# Fitting a helical minibinder to dUTP diphosphatase

How does a helix grip a surface where oily side chains sit among amides and positive charges? This site on dUTP diphosphatase, built largely from strands, poses that problem: covering nonpolar groups is favorable, but polar groups that lose their water need new partners.

Target sequence: MKTRGFEVVKTENRKFAAETISLPLRGDKGSAGYDFFSNETVDIAPLKQHIFWTDVKSYMLEDEVLKVYIRSSVGIKKGLVLSNGTGIIDASYYNNPGNDGNIGIAIRNQSGENVRVEKGERIAQGIFEKYLLADEDNVANEARIGGVGSTGR

Starting binder, 75 residues: MSNLSVDELLRKLQDAELFYFFNPSKPEEAERRIEEALEKLRERGASERMIELARRFMKEGDDAALDEVERMLRQ

Computed backbone of the complex, before any changes:
Amino acid sequence: MKTRGFEVVKTENRKFAAETISLPLRGDKGSAGYDFFSNETVDIAPLKQHIFWTDVKSYMLEDEVLKVYIRSSVGIKKGLVLSNGTGIIDASYYNNPGNDGNIGIAIRNQSGENVRVEKGERIAQGIFEKYLLADEDNVANEARIGGVGSTGR
Amino acid sequence: MSNLSVDELLRKLQDAELFYFFNPSKPEEAERRIEEALEKLRERGASERMIELARRFMKEGDDAALDEVERMLRQ
Repeated sequence: MKTRGFEVVKTENRKFAAETISLPLRGDKGSAGYDFFSNETVDIAPLKQHIFWTDVKSYMLEDEVLKVYIRSSVGIKKGLVLSNGTGIIDASYYNNPGNDGNIGIAIRNQSGENVRVEKGERIAQGIFEKYLLADEDNVANEARIGGVGSTGR
Repeated sequence: MSNLSVDELLRKLQDAELFYFFNPSKPEEAERRIEEALEKLRERGASERMIELARRFMKEGDDAALDEVERMLRQ
């Protein structure tokens, strides 16, 4: 039974088809985060951004989210930040028809100098979390409950 | 308003690219941001080829296309 985890996207959706894709790993048993690796060596000019396609997709339960954070090894030491703050990946992203759920990590260079990221470098980490819903949560459809579903869709 | 600098234009293209890829549930807003960025290029006299390259960058993540747009803007 699968509950949550990582897989390589289908070949046709890979950005790095010739590369061996490393699935995210925890650094040790005490770590909450799963490390994502760069599949490429790239120089990021000052104030430019780069999307690091992981060729990895993630599955999880419907009430879970994968949150992605910059690693201090590239954030603090190299002046790199996530372009969009914290990454939010929900269960519906997995296997989507557009890109099979390929996770992209957008990183911006906020330093004043070129920064190199090497292939195989750990650039971000993901943490699985449960999430809660607000009152009056407006959903398009209710779950089917004994044949009383909402109007047709 | 006034013309954006080359650096400001490139940033606007990159912001639109980011929104497009990270907000798949908001396709109308994503397209609006893409077209706004393209309009800023047109205000600087961008050729149809430059518009095509910029669109390719924003919707396909083609970094080489952005590099070519930059080269064309800077002469």

Nothing here is measured in a lab; every structure and outcome is a computer prediction. Each design adds edits to the best binder so far, called the parent.

## The middle of helix 1

The first design has proline in place of Glu17 and serine in place of Leu18. Glu17 hydrogen-bonds to target Gln49 and rests against Ile51, while Leu18 meets target Ser83. With these edits, predicted binding drops sharply. No reliable pose emerges, plausibly because proline disrupts the helix and serine gives up nonpolar surface.

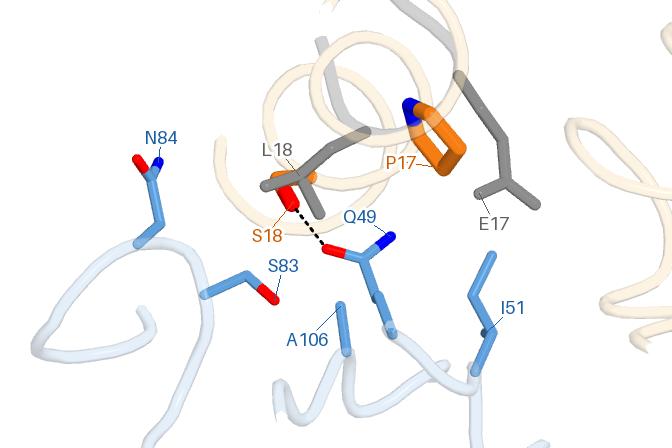
Serine at 18 and proline at 17 near target Gln49, Ile51 and Ser83, with old side chains gray, new ones orange and target residues blue. Only one of the repeated predictions is pictured each time, with dashes for its possible hydrogen bonds; the text follows the consensus of the predictions, so the two can differ.

Next come threonine in place of Leu18, beside target Ser83, and tyrosine in place of Asp63, a helix 4 residue hydrogen-bonded to target His50. The predicted outcome is a decline. The binder's placement is uncertain, and either edit could be responsible.

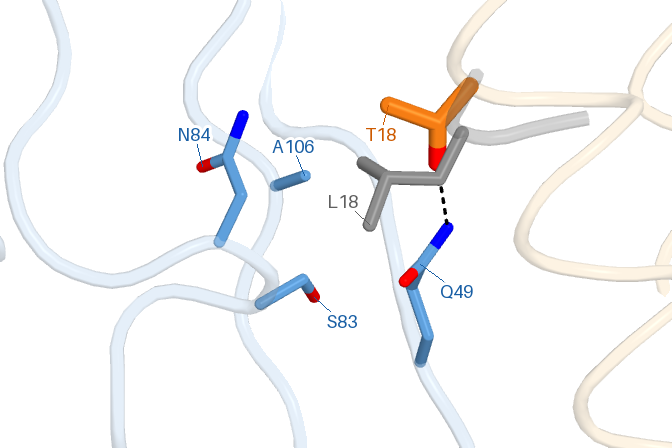
Threonine in place of Leu18, near target Gln49, Ser83, Asn84 and Ala106.

Another design puts asparagine in place of Leu18, again at target Ser83, and tyrosine in place of Glu60, which grazes target Lys15 from helix 3. The pair badly hurts modelled binding and leaves no dependable pose. Three polar replacements hint that position 18 prefers hydrocarbon, although none comes alone.

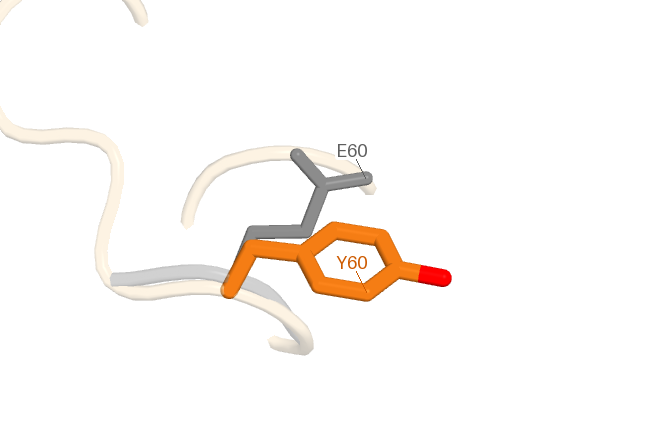
Tyrosine in place of Glu60, laid onto the parent's pose, with no target residue close enough to draw.

## The aromatic patch and its neighbors

Glutamine goes in place of Phe21, which lies against target Ile51 and Trp53, and arginine in place of Met72, which has no lasting target contact on helix 4. Predicted affinity registers a rise, and this becomes the parent.

Gln21 keeps both packing partners, and Arg72 stays off the interface. The binder's Phe22 now also reaches target Ile51 and Trp53, while its Asp15 loses a salt bridge to target Arg108. Removing one ring may let its neighbor settle in, though Arg72 could contribute too.

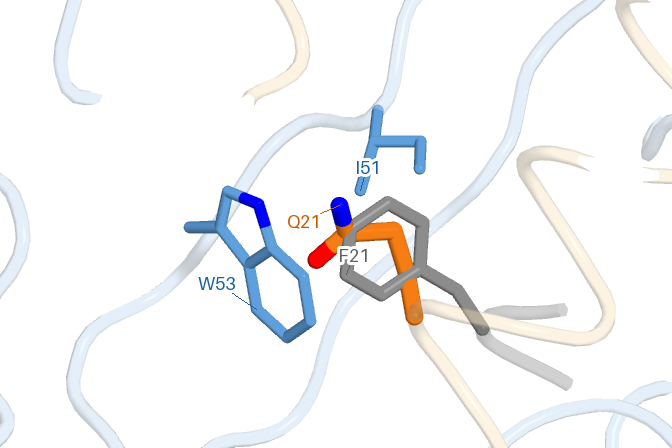
Glutamine in place of Phe21, beside target Ile51 and Trp53.

On helix 4, tyrosine goes in place of Asp63, the partner of target His50, and glycine in place of Leu66, which leans on target Lys48. Make both edits and expected binding goes far down. The complex has no trustworthy pose. Glycine offers no side chain to pack and tends to loosen helices, making it a reasonable suspect.

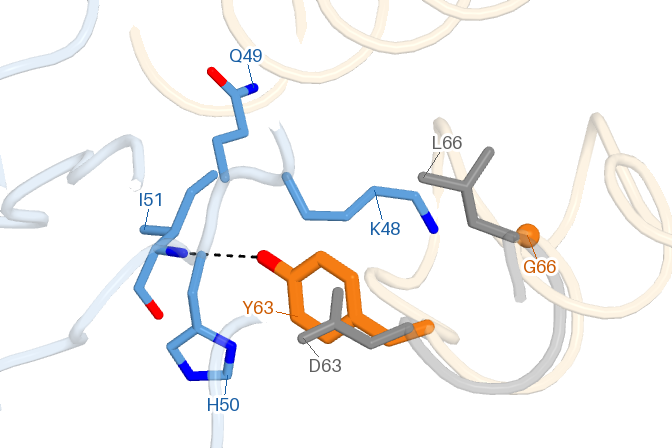
Tyrosine at 63 and glycine at 66, near target Lys48 and His50.

The next design has valine in place of Leu18, which now packs against target Gln49 and Ile51. It also has valine in place of Ile34 in helix 2 and threonine in place of Ser47 in a loop, neither a steady contact. The computed outcome is an improvement, and all three carry forward.

Val18 only brushes target Gln49, Ile51, Asn84 and Ala106, and the other two still make no regular contact. The binder's Phe22 gains target Ile105. A smaller side chain that remains nonpolar may help seat the helix, but the credit cannot be divided.

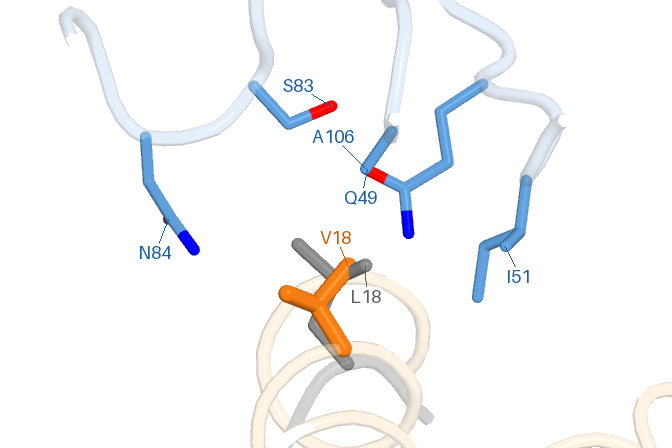
Valine in place of Leu18, among target Gln49, Ile51, Asn84 and Ala106.

## Along the target strand from Lys48 to Trp53

Leucine goes in place of Gln14 and isoleucine in place of Glu17. Gln14 packs against target Gln49 and forms hydrogen bonds involving the backbones of both residues; Glu17 bonds to that same glutamine and touches target Ile51. These edits greatly hurt predicted binding. No convincing pose remains, perhaps because hydrocarbon side chains cannot replace the hydrogen bonds.

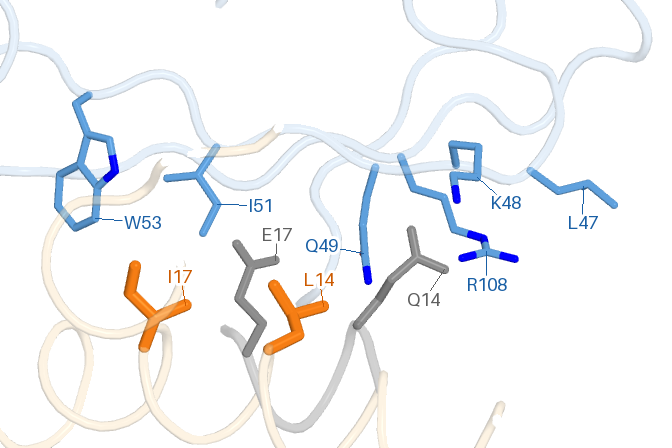
Leucine at 14 and isoleucine at 17, near target Lys48, Gln49 and Ile51.

Phenylalanine returns in place of Gln21, over target Ile51 and Trp53, with aspartate in place of Glu70, helix 4's salt-bridge partner for target Lys48. The affinity prediction points down. Asp70 keeps the bridge, whereas Phe21 holds only Trp53, suggesting that the ring fits less well than the flexible glutamine.

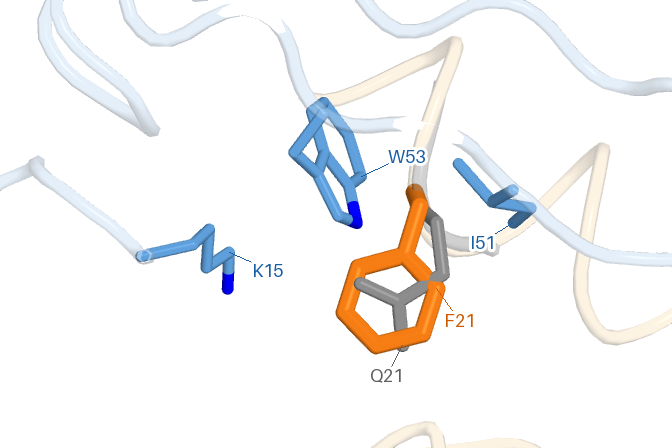
Phenylalanine in place of Gln21, with target Lys15, Ile51 and Trp53.

Now take methionine in place of Leu10, which skims target Lys48 from helix 1, and arginine in place of Gln14, bonded to target Gln49. With this pair, modelled binding falls steeply. The binder cannot be placed reliably; arginine's length and charge may be awkward near target Lys48 and Arg108.

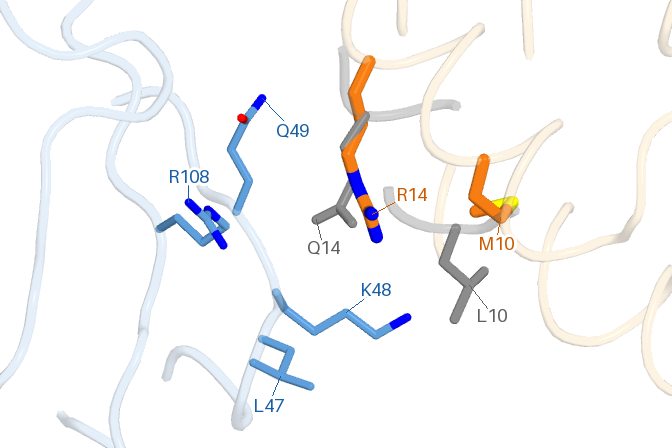
Arginine at 14 and methionine at 10, near target Lys48, Gln49 and Arg108.

Asparagine in place of Gln14 shortens the side chain facing target Gln49. It comes with serine in place of Pro24, a loop residue resting on target Tyr93 and Gly98. The predicted result is a large decline, with no settled pose. The shorter amide may not reach the target backbone, or the loop may miss proline's rigidity.

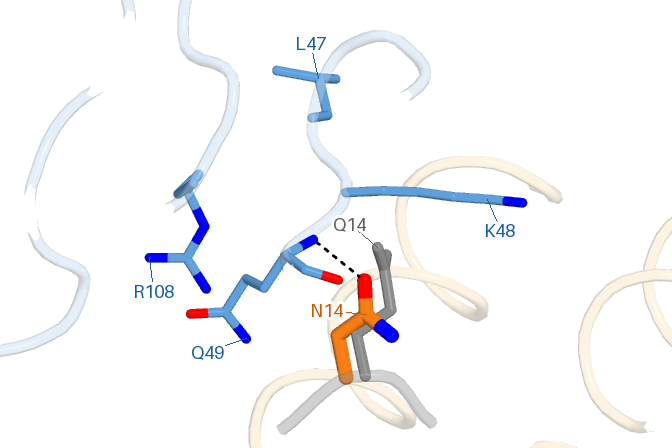
Asparagine in place of Gln14, near target Lys48, Gln49 and Arg108.

Three acids change together: arginine in place of Glu17, asparagine in place of Asp63 and glycine in place of Asp67. The first contacts target Gln49 and Ile51, the second bonds to target His50, and the third bridges from helix 4 to target Lys48. The combination severely hurts computed binding. The pose is unresolved, but a more positive binder probably suits this lysine-bearing strand poorly, and glycine may weaken the helix.

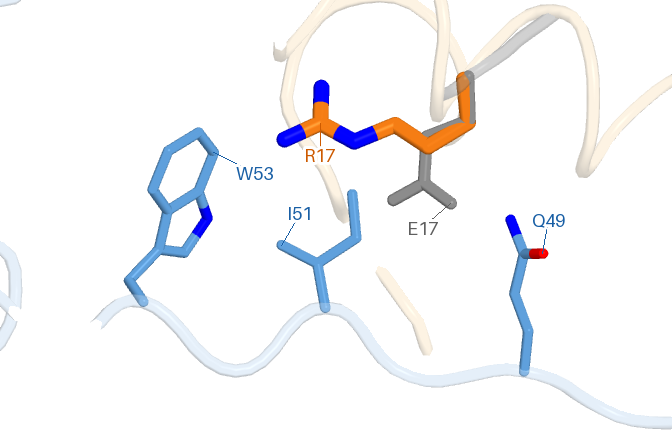
Arginine in place of Glu17, laid onto the parent's pose beside target Gln49, Ile51 and Trp53.

Leucine goes in place of Phe22, which covers target Ile51, Trp53, Gly104, Ile105 and Ala106, and tyrosine in place of Asp63, bonded to target His50. Predicted affinity moves up, giving a new parent.

Leu22 retains target Trp53 and Gly104, while Tyr63 lies against target His50 and hydrogen-bonds to the Ile51 backbone. The binder's Asp15 gains a bond to target Gln49, and its Val18 settles onto target Ile51. In exchange, binder Glu17 releases Gln49, and binder Leu66 and Asp67 let go of target Lys48.

Tyrosine's ring and hydroxyl plausibly suit a strand offering both packing and a backbone partner. Yet it also appears in two earlier losing designs, so any benefit seems to depend on the accompanying edits.

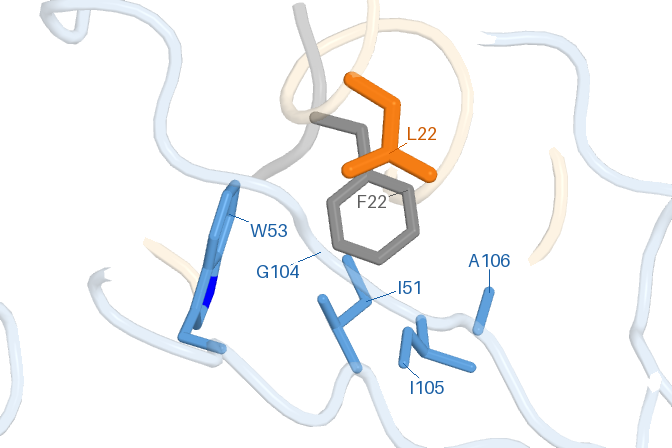
Leucine in place of Phe22, near target Ile51, Trp53, Gly104 and Ala106.

Next are glutamine in place of Glu17, on target Ile51; alanine in place of Leu38, off the interface in helix 2; and aspartate in place of Glu70, paired with target Lys48. Make these edits and expected binding stays about level, so the parent stands. Both contacts survive, and binder Leu22 adds target Ile51. Position 17 apparently can do without its charge here.

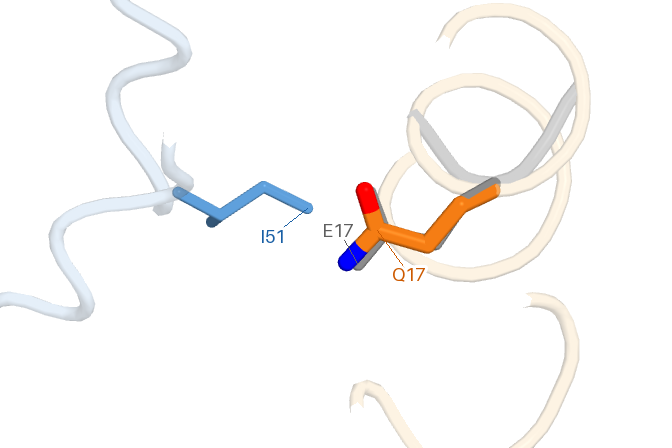
Glutamine in place of Glu17, beside target Ile51.

Glutamine in place of Glu17, at target Ile51, now comes with serine in place of Leu13 and alanine in place of Lys40, which lack stable target contacts on helices 1 and 2. The predicted outcome is essentially no change, and the parent stays. The pose shifts, but binder Gln17 and Leu22 both meet Ile51, which may explain the tolerance.

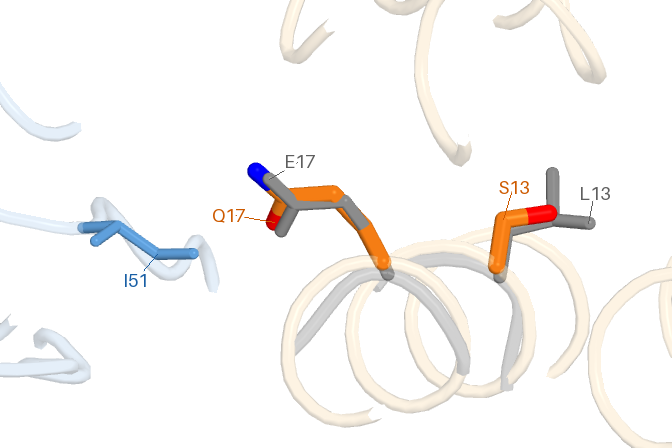
Glutamine at 17 and serine at 13, with target Ile51.

## The loop after helix 1

Glutamine goes in place of Pro24, which sits against target Tyr93, and tryptophan in place of Ser25, which hydrogen-bonds to target Arg144. This hurts predicted binding greatly. The binder shifts, with Gln24 on target Gly98 and Trp25 across target Tyr93, Asn96 and Pro97. The new packing apparently cannot repay the lost hydrogen bond and loop stiffness.

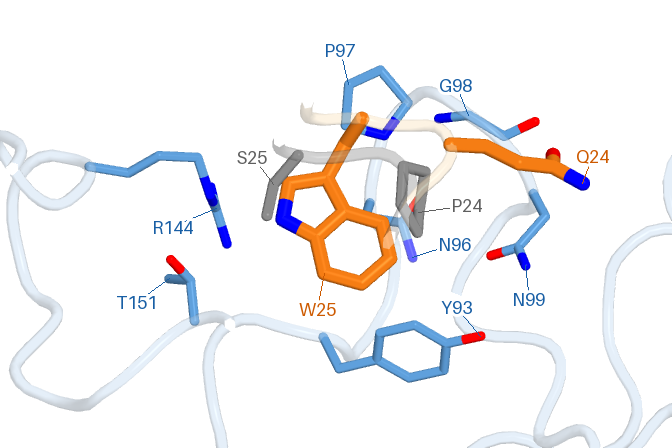
Glutamine at 24 and tryptophan at 25, near target Tyr93, Asn96, Gly98 and Arg144.

Another design has glutamine in place of Arg11, asparagine in place of Pro24 and leucine in place of Tyr63. Arg11, on helix 1, bonds to target Gln49 and packs against target Arg108 despite their like charges. Pro24 meets target Tyr93, and Tyr63 holds target His50 and Ile51. The affinity prediction comes back far lower.

Gln11 bonds to target Arg108, but Asn24 only skims target Tyr93 and its surroundings, and Leu63 scarcely reaches His50. Lost packing and hydrogen bonds probably outweigh any relief from charge repulsion.

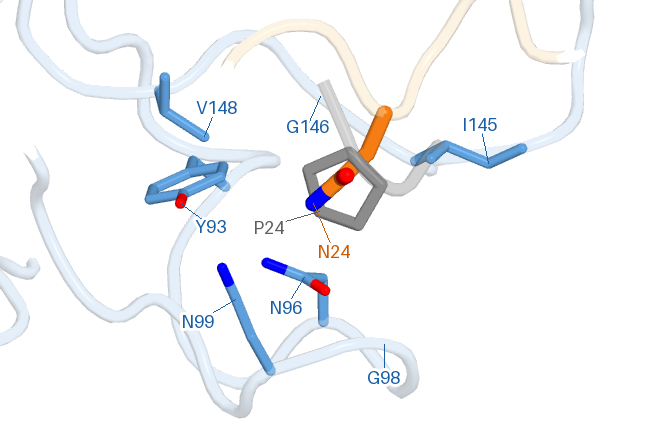
Asparagine in place of Pro24, near target Tyr93, Asn96, Asn99 and Val148.

## The whole interface

The best design carries Val18, Gln21, Leu22, Val34, Thr47, Tyr63 and Arg72. It is predicted to bind far better than the starting binder, with a confidently modelled interface.

Final sequence: MSNLSVDELLRKLQDAEVFYQLNPSKPEEAERRVEEALEKLRERGATERMIELARRFMKEGDYAALDEVERRLRQ

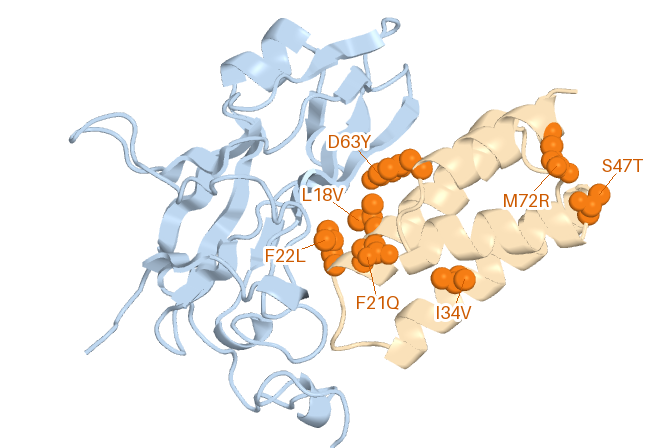
The final complex, with the target pale blue, the binder pale orange and side chains that differ from the start as orange spheres.

The predictions favor moderately sized side chains over target Ile51, Trp53, Gly104 and Ala106: nonpolar valine at binder position 18, glutamine at 21 and leucine at 22. Position 17 accepts glutamate or glutamine. Around this patch, they favor binder Gln14 bonding to the backbone of target Gln49, supported by binder Arg11 and Asp15. On helix 4 they favor tyrosine at 63 against target His50 and an acid of either length at 70 for target Lys48. In the loop, they keep binder Pro24 on target Tyr93 and binder Ser25 bonded to target Arg144.

The same predictions argue against replacing Gln14 or Pro24, putting polar side chains at 18, adding positive charge at 14 or 17, crowding position 25, or introducing proline or glycine into the contacting helices. Because every design combines edits, each preference remains an inference.